A phenylalanine on a strand near the C terminus marks this site, with an arginine on a short helix nearby. The target is a GroES molecular chaperone protein from unclassified Caudoviricetes, or possibly one domain of it, and the binder is a helical minibinder of 78 residues.

Target sequence: MSFKPVNTFVIVKRREEDAKSQGGIIISGSVDKNIFTVVAKNDLVSFVEPGDTVIINIREAAEIDDVHFAVDAKHIFTKVAK

Starting binder sequence: SPESERAVRGLRRGAREAAEALARARTAGDLDAVRARLQRVLDNFAAALVEGRGTKRELSEILEELMDIKDELFRLMQ

Modelled complex:
């Protein structure tokens, strides 16, 4: 599915449970319901890129489906350093 | 560990100080100062998460508090 967010909305997805293992740590069963991966943005939002891990205010996110959410950029609190 | 205890105490103090500053805020300038202070706490929270400081419970409680403060800040800035 290809997202083309408008205005300052950013599309994010739930983290994959296999995000980290022996070559990276798998964060499985986490209560980190506010930690997402950026999937899509437009040119109005410059501080994040697809693939970035971000902390968002989930209370302000709109569910698109089970794994994808739309959130206004102002509700992205910070990036988690890689 | 001492590093984890310091990090969690720092985050809790930062959240408390931001909440107190928000309670005292009267001007748009005050609200912007609260926003900047809260942003520093959120950045420190992300650092603690990357460094593995604090338990999941401690971090979850702190994040809920930070979200509460941010929500109130946005309401007042409208």

Binder helix 2 meets the strand bearing target Phe77, while helix 3 reaches both Phe77 and target Arg59. All structures and outcomes here are computed, not measured, and real binding may differ. Each mutant is made from the working design, the best so far, and edits always refer to the binder.

Gln39Phe/Asp43Ile/Glu64Asp alters residues that respectively hydrogen-bond to the target Phe77 backbone, hydrogen-bond to target Thr78, and form salt bridges with target Lys33 and Arg59. With these edits, the binder is predicted to end up binding worse. No reliable complex emerges. Phenylalanine and isoleucine side chains cannot make those hydrogen bonds, and aspartate may fall short of the positive charges.

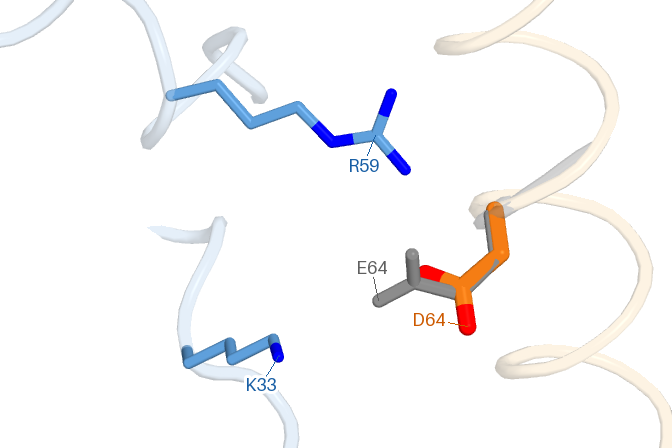
Glu64Asp, overlaid on the earlier pose near target Lys33 and Arg59, with the old side chain gray, the new one orange and target residues blue. Each close-up shows one of several predicted models, with close polar atoms joined by dashes; some don't hold up in repeat predictions, and the text doesn't count them.

Glu64Asp/Met67Phe shortens the same acid and replaces a methionine resting against target Asn34, Asn57, Arg59 and Phe77. Versus the working design, this mutant is probably the weaker binder. Its placement is uncertain, but a rigid ring may fit poorly where flexible methionine threads between polar and aromatic neighbors.

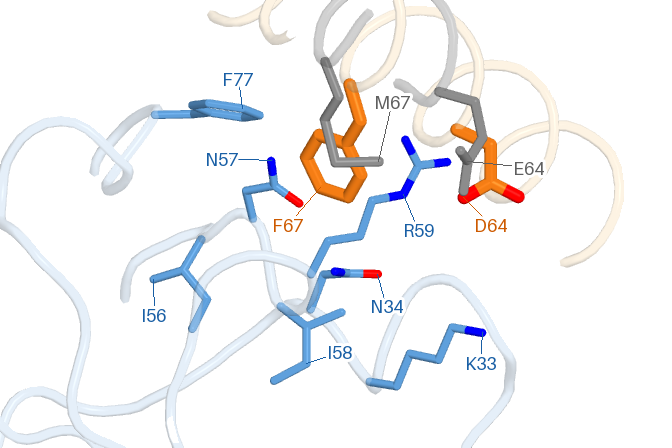
Glu64Asp/Met67Phe with target Lys33, Asn34, Asn57, Arg59 and Phe77.

Gln39Ile/Asp68Trp/Phe74Leu changes the binder's partners for the target Phe77 backbone, Arg59 and His75, respectively. The expected effect on affinity is detrimental. New contacts cannot be assigned, though losing the Gln39 hydrogen bond and the Asp68 salt bridge is a plausible cost.

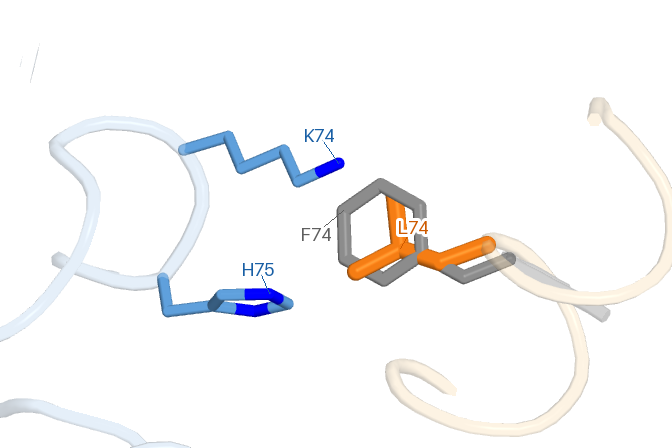
Phe74Leu, overlaid on the earlier pose near target Lys74 and His75.

Leu42Val/Met67Trp shrinks one side chain touching target Phe77 and enlarges another. The combination is modelled as unfavorable for binding. It yields no dependable pose; valine may be too short to reach the ring, or tryptophan too bulky for the methionine's space.

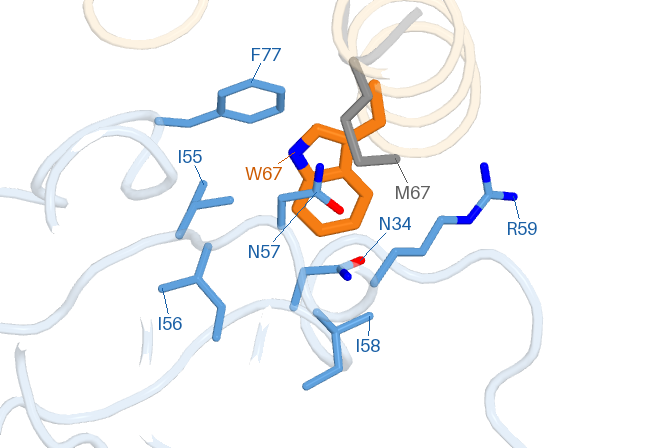
Met67Trp among target Asn34, Asn57, Arg59 and Phe77.

Leu49Ile/Met67Ser/Phe74Gln replaces a leucine grazing target Ile35, Ile55 and Val80, the same methionine, and the ring against target His75. For this mutant, predicted binding is lower. The geometry is unresolved, but serine and glutamine probably give up useful nonpolar packing.

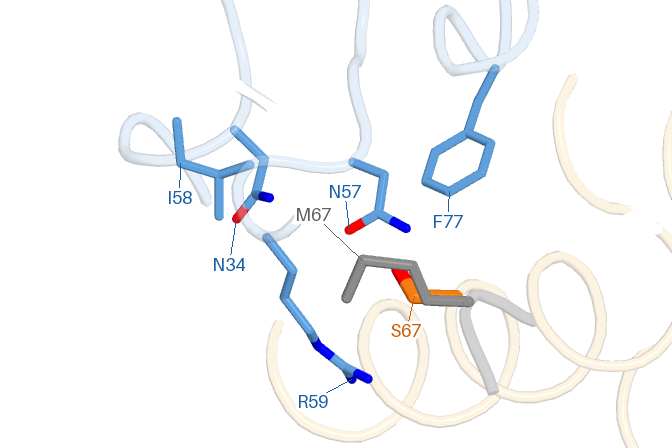
Met67Ser with target Asn34, Asn57, Arg59 and Phe77.

Leu49His/Leu63Glu exchanges that lightly engaged leucine and another lying against target Asn34 and Ile55. Here the binder is expected to end up binding worse. It has no well-defined position, and burying a carboxylate beside target Ile55 may be costly.

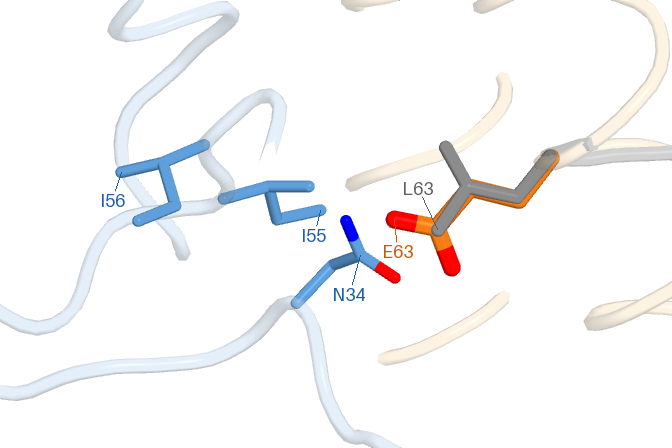
Leu63Glu, overlaid on the earlier pose near target Asn34, Ile55 and Ile56.

Phe45Tyr/Asp68Met adds a hydroxyl to the ring contacting target Ile55 and removes an acid paired with target Arg59. Against the working design, still the starting sequence, this is predicted to be the weaker binder. Without a trustworthy pose, the lost charge and a hydroxyl facing nonpolar surface both remain possible causes.

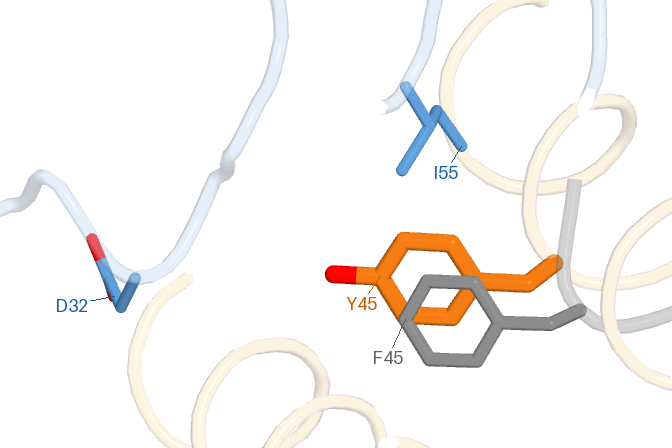
Phe45Tyr with target Asp32 and Ile55.

Gly10Ala/Lys70Ser changes a helix 1 glycine with no consistent target contact and a helix 3 lysine lying against target Phe77. The predicted effect on affinity is strongly beneficial, and this becomes the working design. Ser70 still touches target Phe77 and Ala10 gains no partner, so contacts do not explain the gain. Alanine may stabilize its helix, while serine may relieve crowding or repulsion near target Lys74.

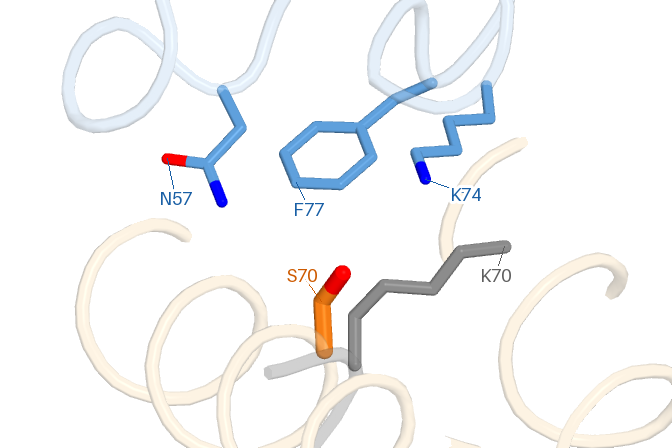
Lys70Ser with target Asn57, Lys74 and Phe77.

Val50Glu/Arg57Lys replaces a valine that brushes target Val80 and Ala81 and an arginine without a regular partner. The pair is computed to be favorable for binding, and both edits are carried forward. Glu50 now packs against both target residues and hydrogen-bonds to the Ala81 backbone. Binder Lys57 remains unengaged, so the longer, polar glutamate is the likelier contributor.

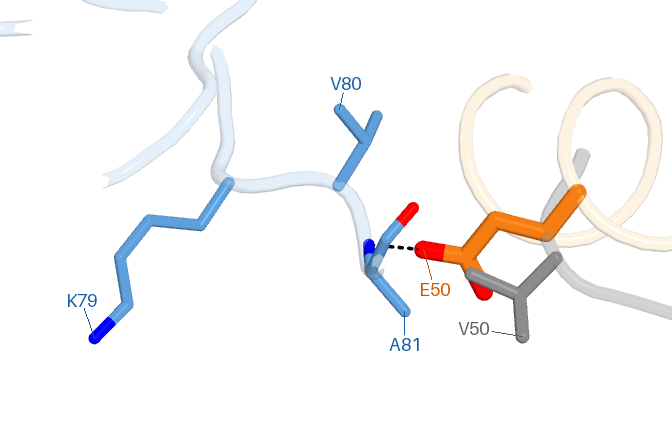
Val50Glu with target Lys79, Val80 and Ala81.

Glu50Lys/Gly54Ala/Leu63Glu reverses that glutamate's charge, alters a loop glycine lacking stable contacts, and replaces a leucine now touching target Asn34, Ile55 and Phe77. For this mutant, predicted binding is much lower. No credible pose is found. Leu63Glu again accompanies a loss, suggesting that charge suits this patch poorly, although the other edits could cost a hydrogen bond or strain the loop.

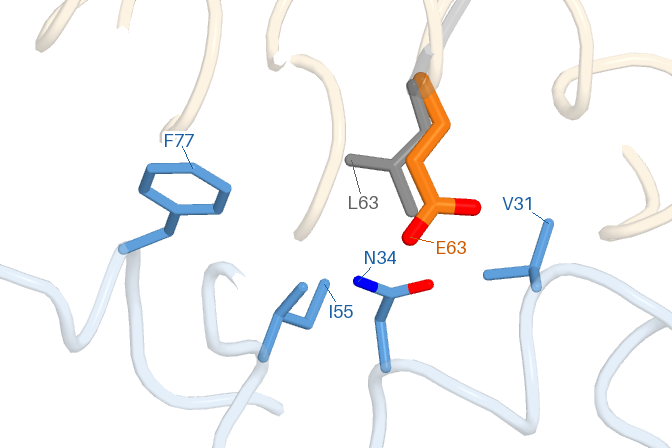
Leu63Glu, overlaid on the earlier pose near target Val31, Asn34, Ile55 and Phe77.

Leu42Trp/Ala47Arg/Lys56Met changes a leucine against target Phe77, an alanine with no lasting contact, and a lysine against target Gly29. The binder is predicted to end up binding better, and all three edits are kept. Trp42 spans target Phe77 and Thr78, Arg47 hydrogen-bonds to the target Lys79 backbone, and Met56 only skims target Ser28. Binder Leu63 trades target Phe77 for Val31, and binder Met67 leaves target Asn34. A broader grip on the strand plausibly accounts for the gain, though no edit is isolated.

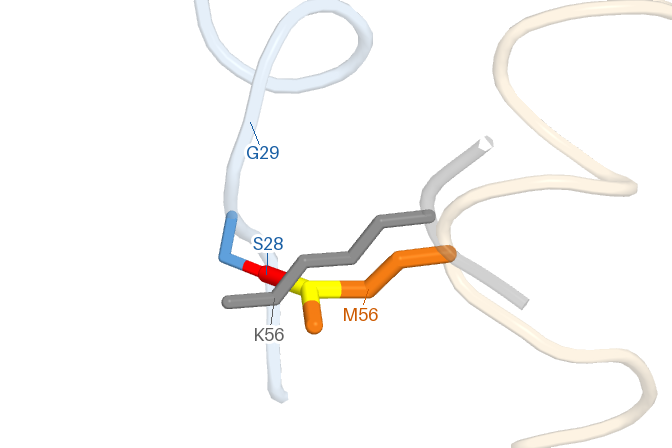
Lys56Met with target Ser28 and Gly29.

Asp43Thr/Leu49Ile replaces the hydrogen-bond partner of target Thr78 and a leucine now seated against target Ile27, Val31 and Val80. Versus the working design, this mutant is probably the weaker binder. Thr43 scarcely reaches target Thr78, Ile49 packs against target Ile25 and Ile27, and binder Arg47 loses its backbone bond. The β-branched replacements, less suited to helices, may loosen helix 2 from the strand.

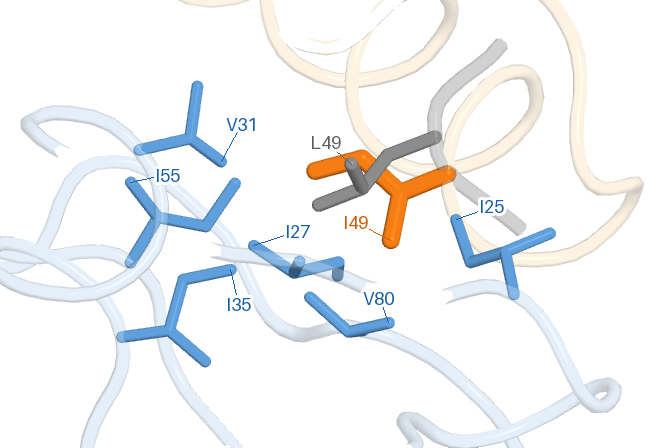
Leu49Ile with target Ile25, Ile27, Val31 and Val80.

Arg47Met/Leu59Phe/Met67Gly alters the arginine bonded to the target Lys79 backbone, a leucine grazing target Val31, and the methionine against target Asn57, Arg59 and Phe77. The expected effect on affinity is strongly detrimental. The binder cannot be placed reliably. Met47 lacks a side-chain donor, and glycine probably leaves a cavity and weakens helix 3.

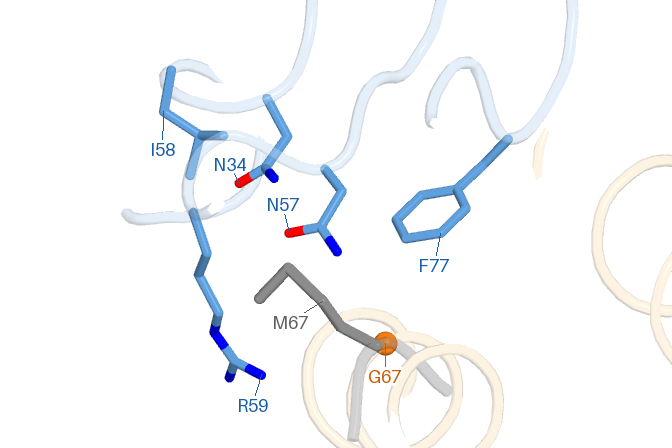
Met67Gly with target Asn34, Asn57, Arg59 and Phe77.

Phe45Glu/Ala46Met/Asp71Phe replaces the ring on target Ile55, an alanine lightly touching target Thr78, Lys79 and Val80, and an aspartate that bonds to target Asn57 and Arg59 near the like-charged Glu60. The set is modelled as highly unfavorable for binding. Its contacts are indeterminate, but placing charge on nonpolar surface and losing the aspartate's bonds may outweigh any relief of repulsion.

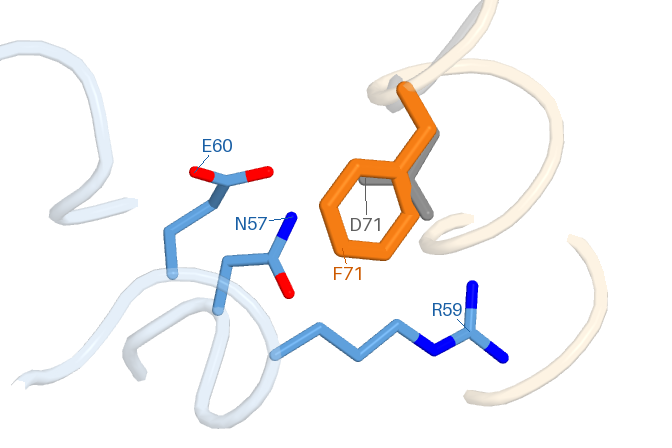
Asp71Phe, overlaid on the earlier pose near target Asn57, Arg59 and Glu60.

Trp42Phe/Glu50Val trims the ring covering target Phe77 and Thr78 and reverts the glutamate holding target Val80 and Ala81. For this mutant, computed binding is lower. Phe42 keeps the same partners, but Val50 makes only faint contact, and the bonds to the target Ala81 and Lys79 backbones disappear. These losses probably matter more than the contact binder Met67 regains with target Asn34.

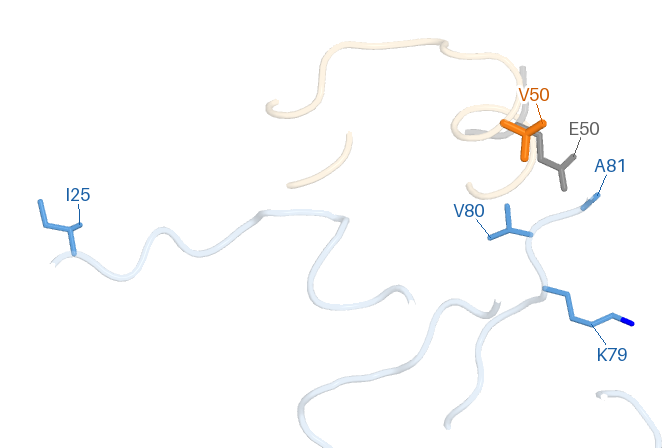
Glu50Val with target Ile25, Lys79, Val80 and Ala81.

Trp42Leu/Ser70His reverts the same tryptophan and enlarges the serine beside target Phe77. The binder is predicted to end up binding far worse. Leu42 retains target Phe77 but loses Thr78. His70 hydrogen-bonds to the target Lys74 backbone and meets target His75 and Phe77, while binder Leu63 gains target Ile55 and Phe77. Contacts alone thus explain the drop poorly. Less coverage at position 42 or renewed bulk at position 70 may be responsible.

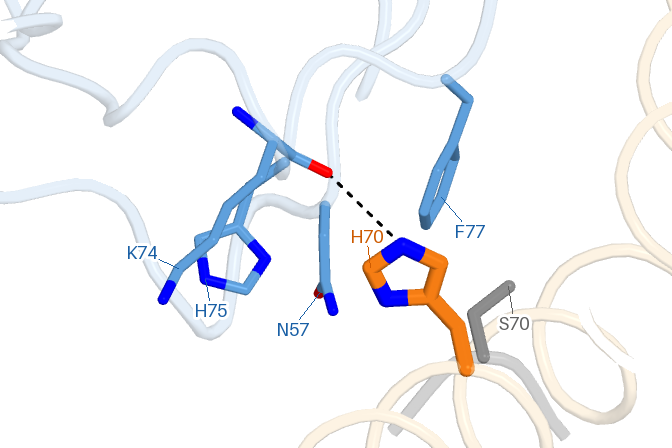
Ser70His with target Asn57, Lys74, His75 and Phe77.

The best design overall carries Gly10Ala/Leu42Trp/Ala47Arg/Val50Glu/Lys56Met/Arg57Lys/Lys70Ser. Its interface is modelled with confidence, and it is predicted to bind far better than the start.

Final binder sequence: SPESERAVRALRRGAREAAEALARARTAGDLDAVRARLQRVWDNFARALEEGRGTMKELSEILEELMDISDELFRLMQ

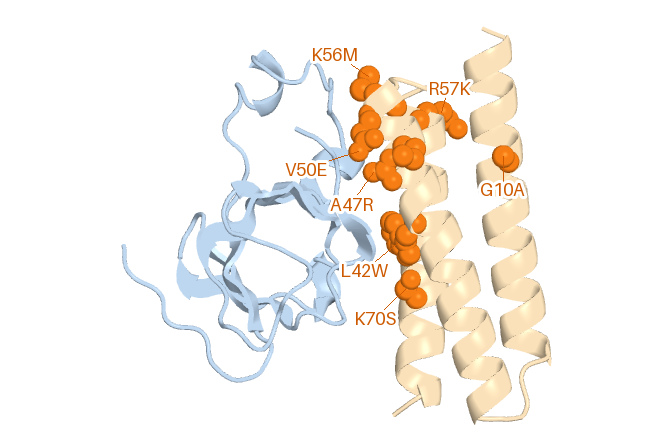
The whole final complex, with the target pale blue, the binder pale orange and side chains that differ from the start as orange spheres.

The predictions favor a binder whose helix 2 follows the target from Phe77 to Ala81. That means a large aromatic at binder position 42, Asp43 for target Thr78, and long polar side chains (Gln39, Arg47, Glu50) that reach the target backbone. They also favor nonpolar Phe45, Leu49 and Leu63 against the surface around target Ile27, Val31 and Ile55. On helix 3, the preferred pattern is flexible Met67 and small Ser70 beside target Phe77, Phe74 against target His75, and acids at positions 64, 68 and 71 around target Arg59.

Because every mutant combines edits, these individual preferences are inferences. The changes that accompany weaker predicted binding, and so seem best avoided, are charge at binder position 45 or 63, a ring or a very small residue at 67, bulk at 70, loss of the acids facing target Arg59, and removal of hydrogen bonds along the target strand.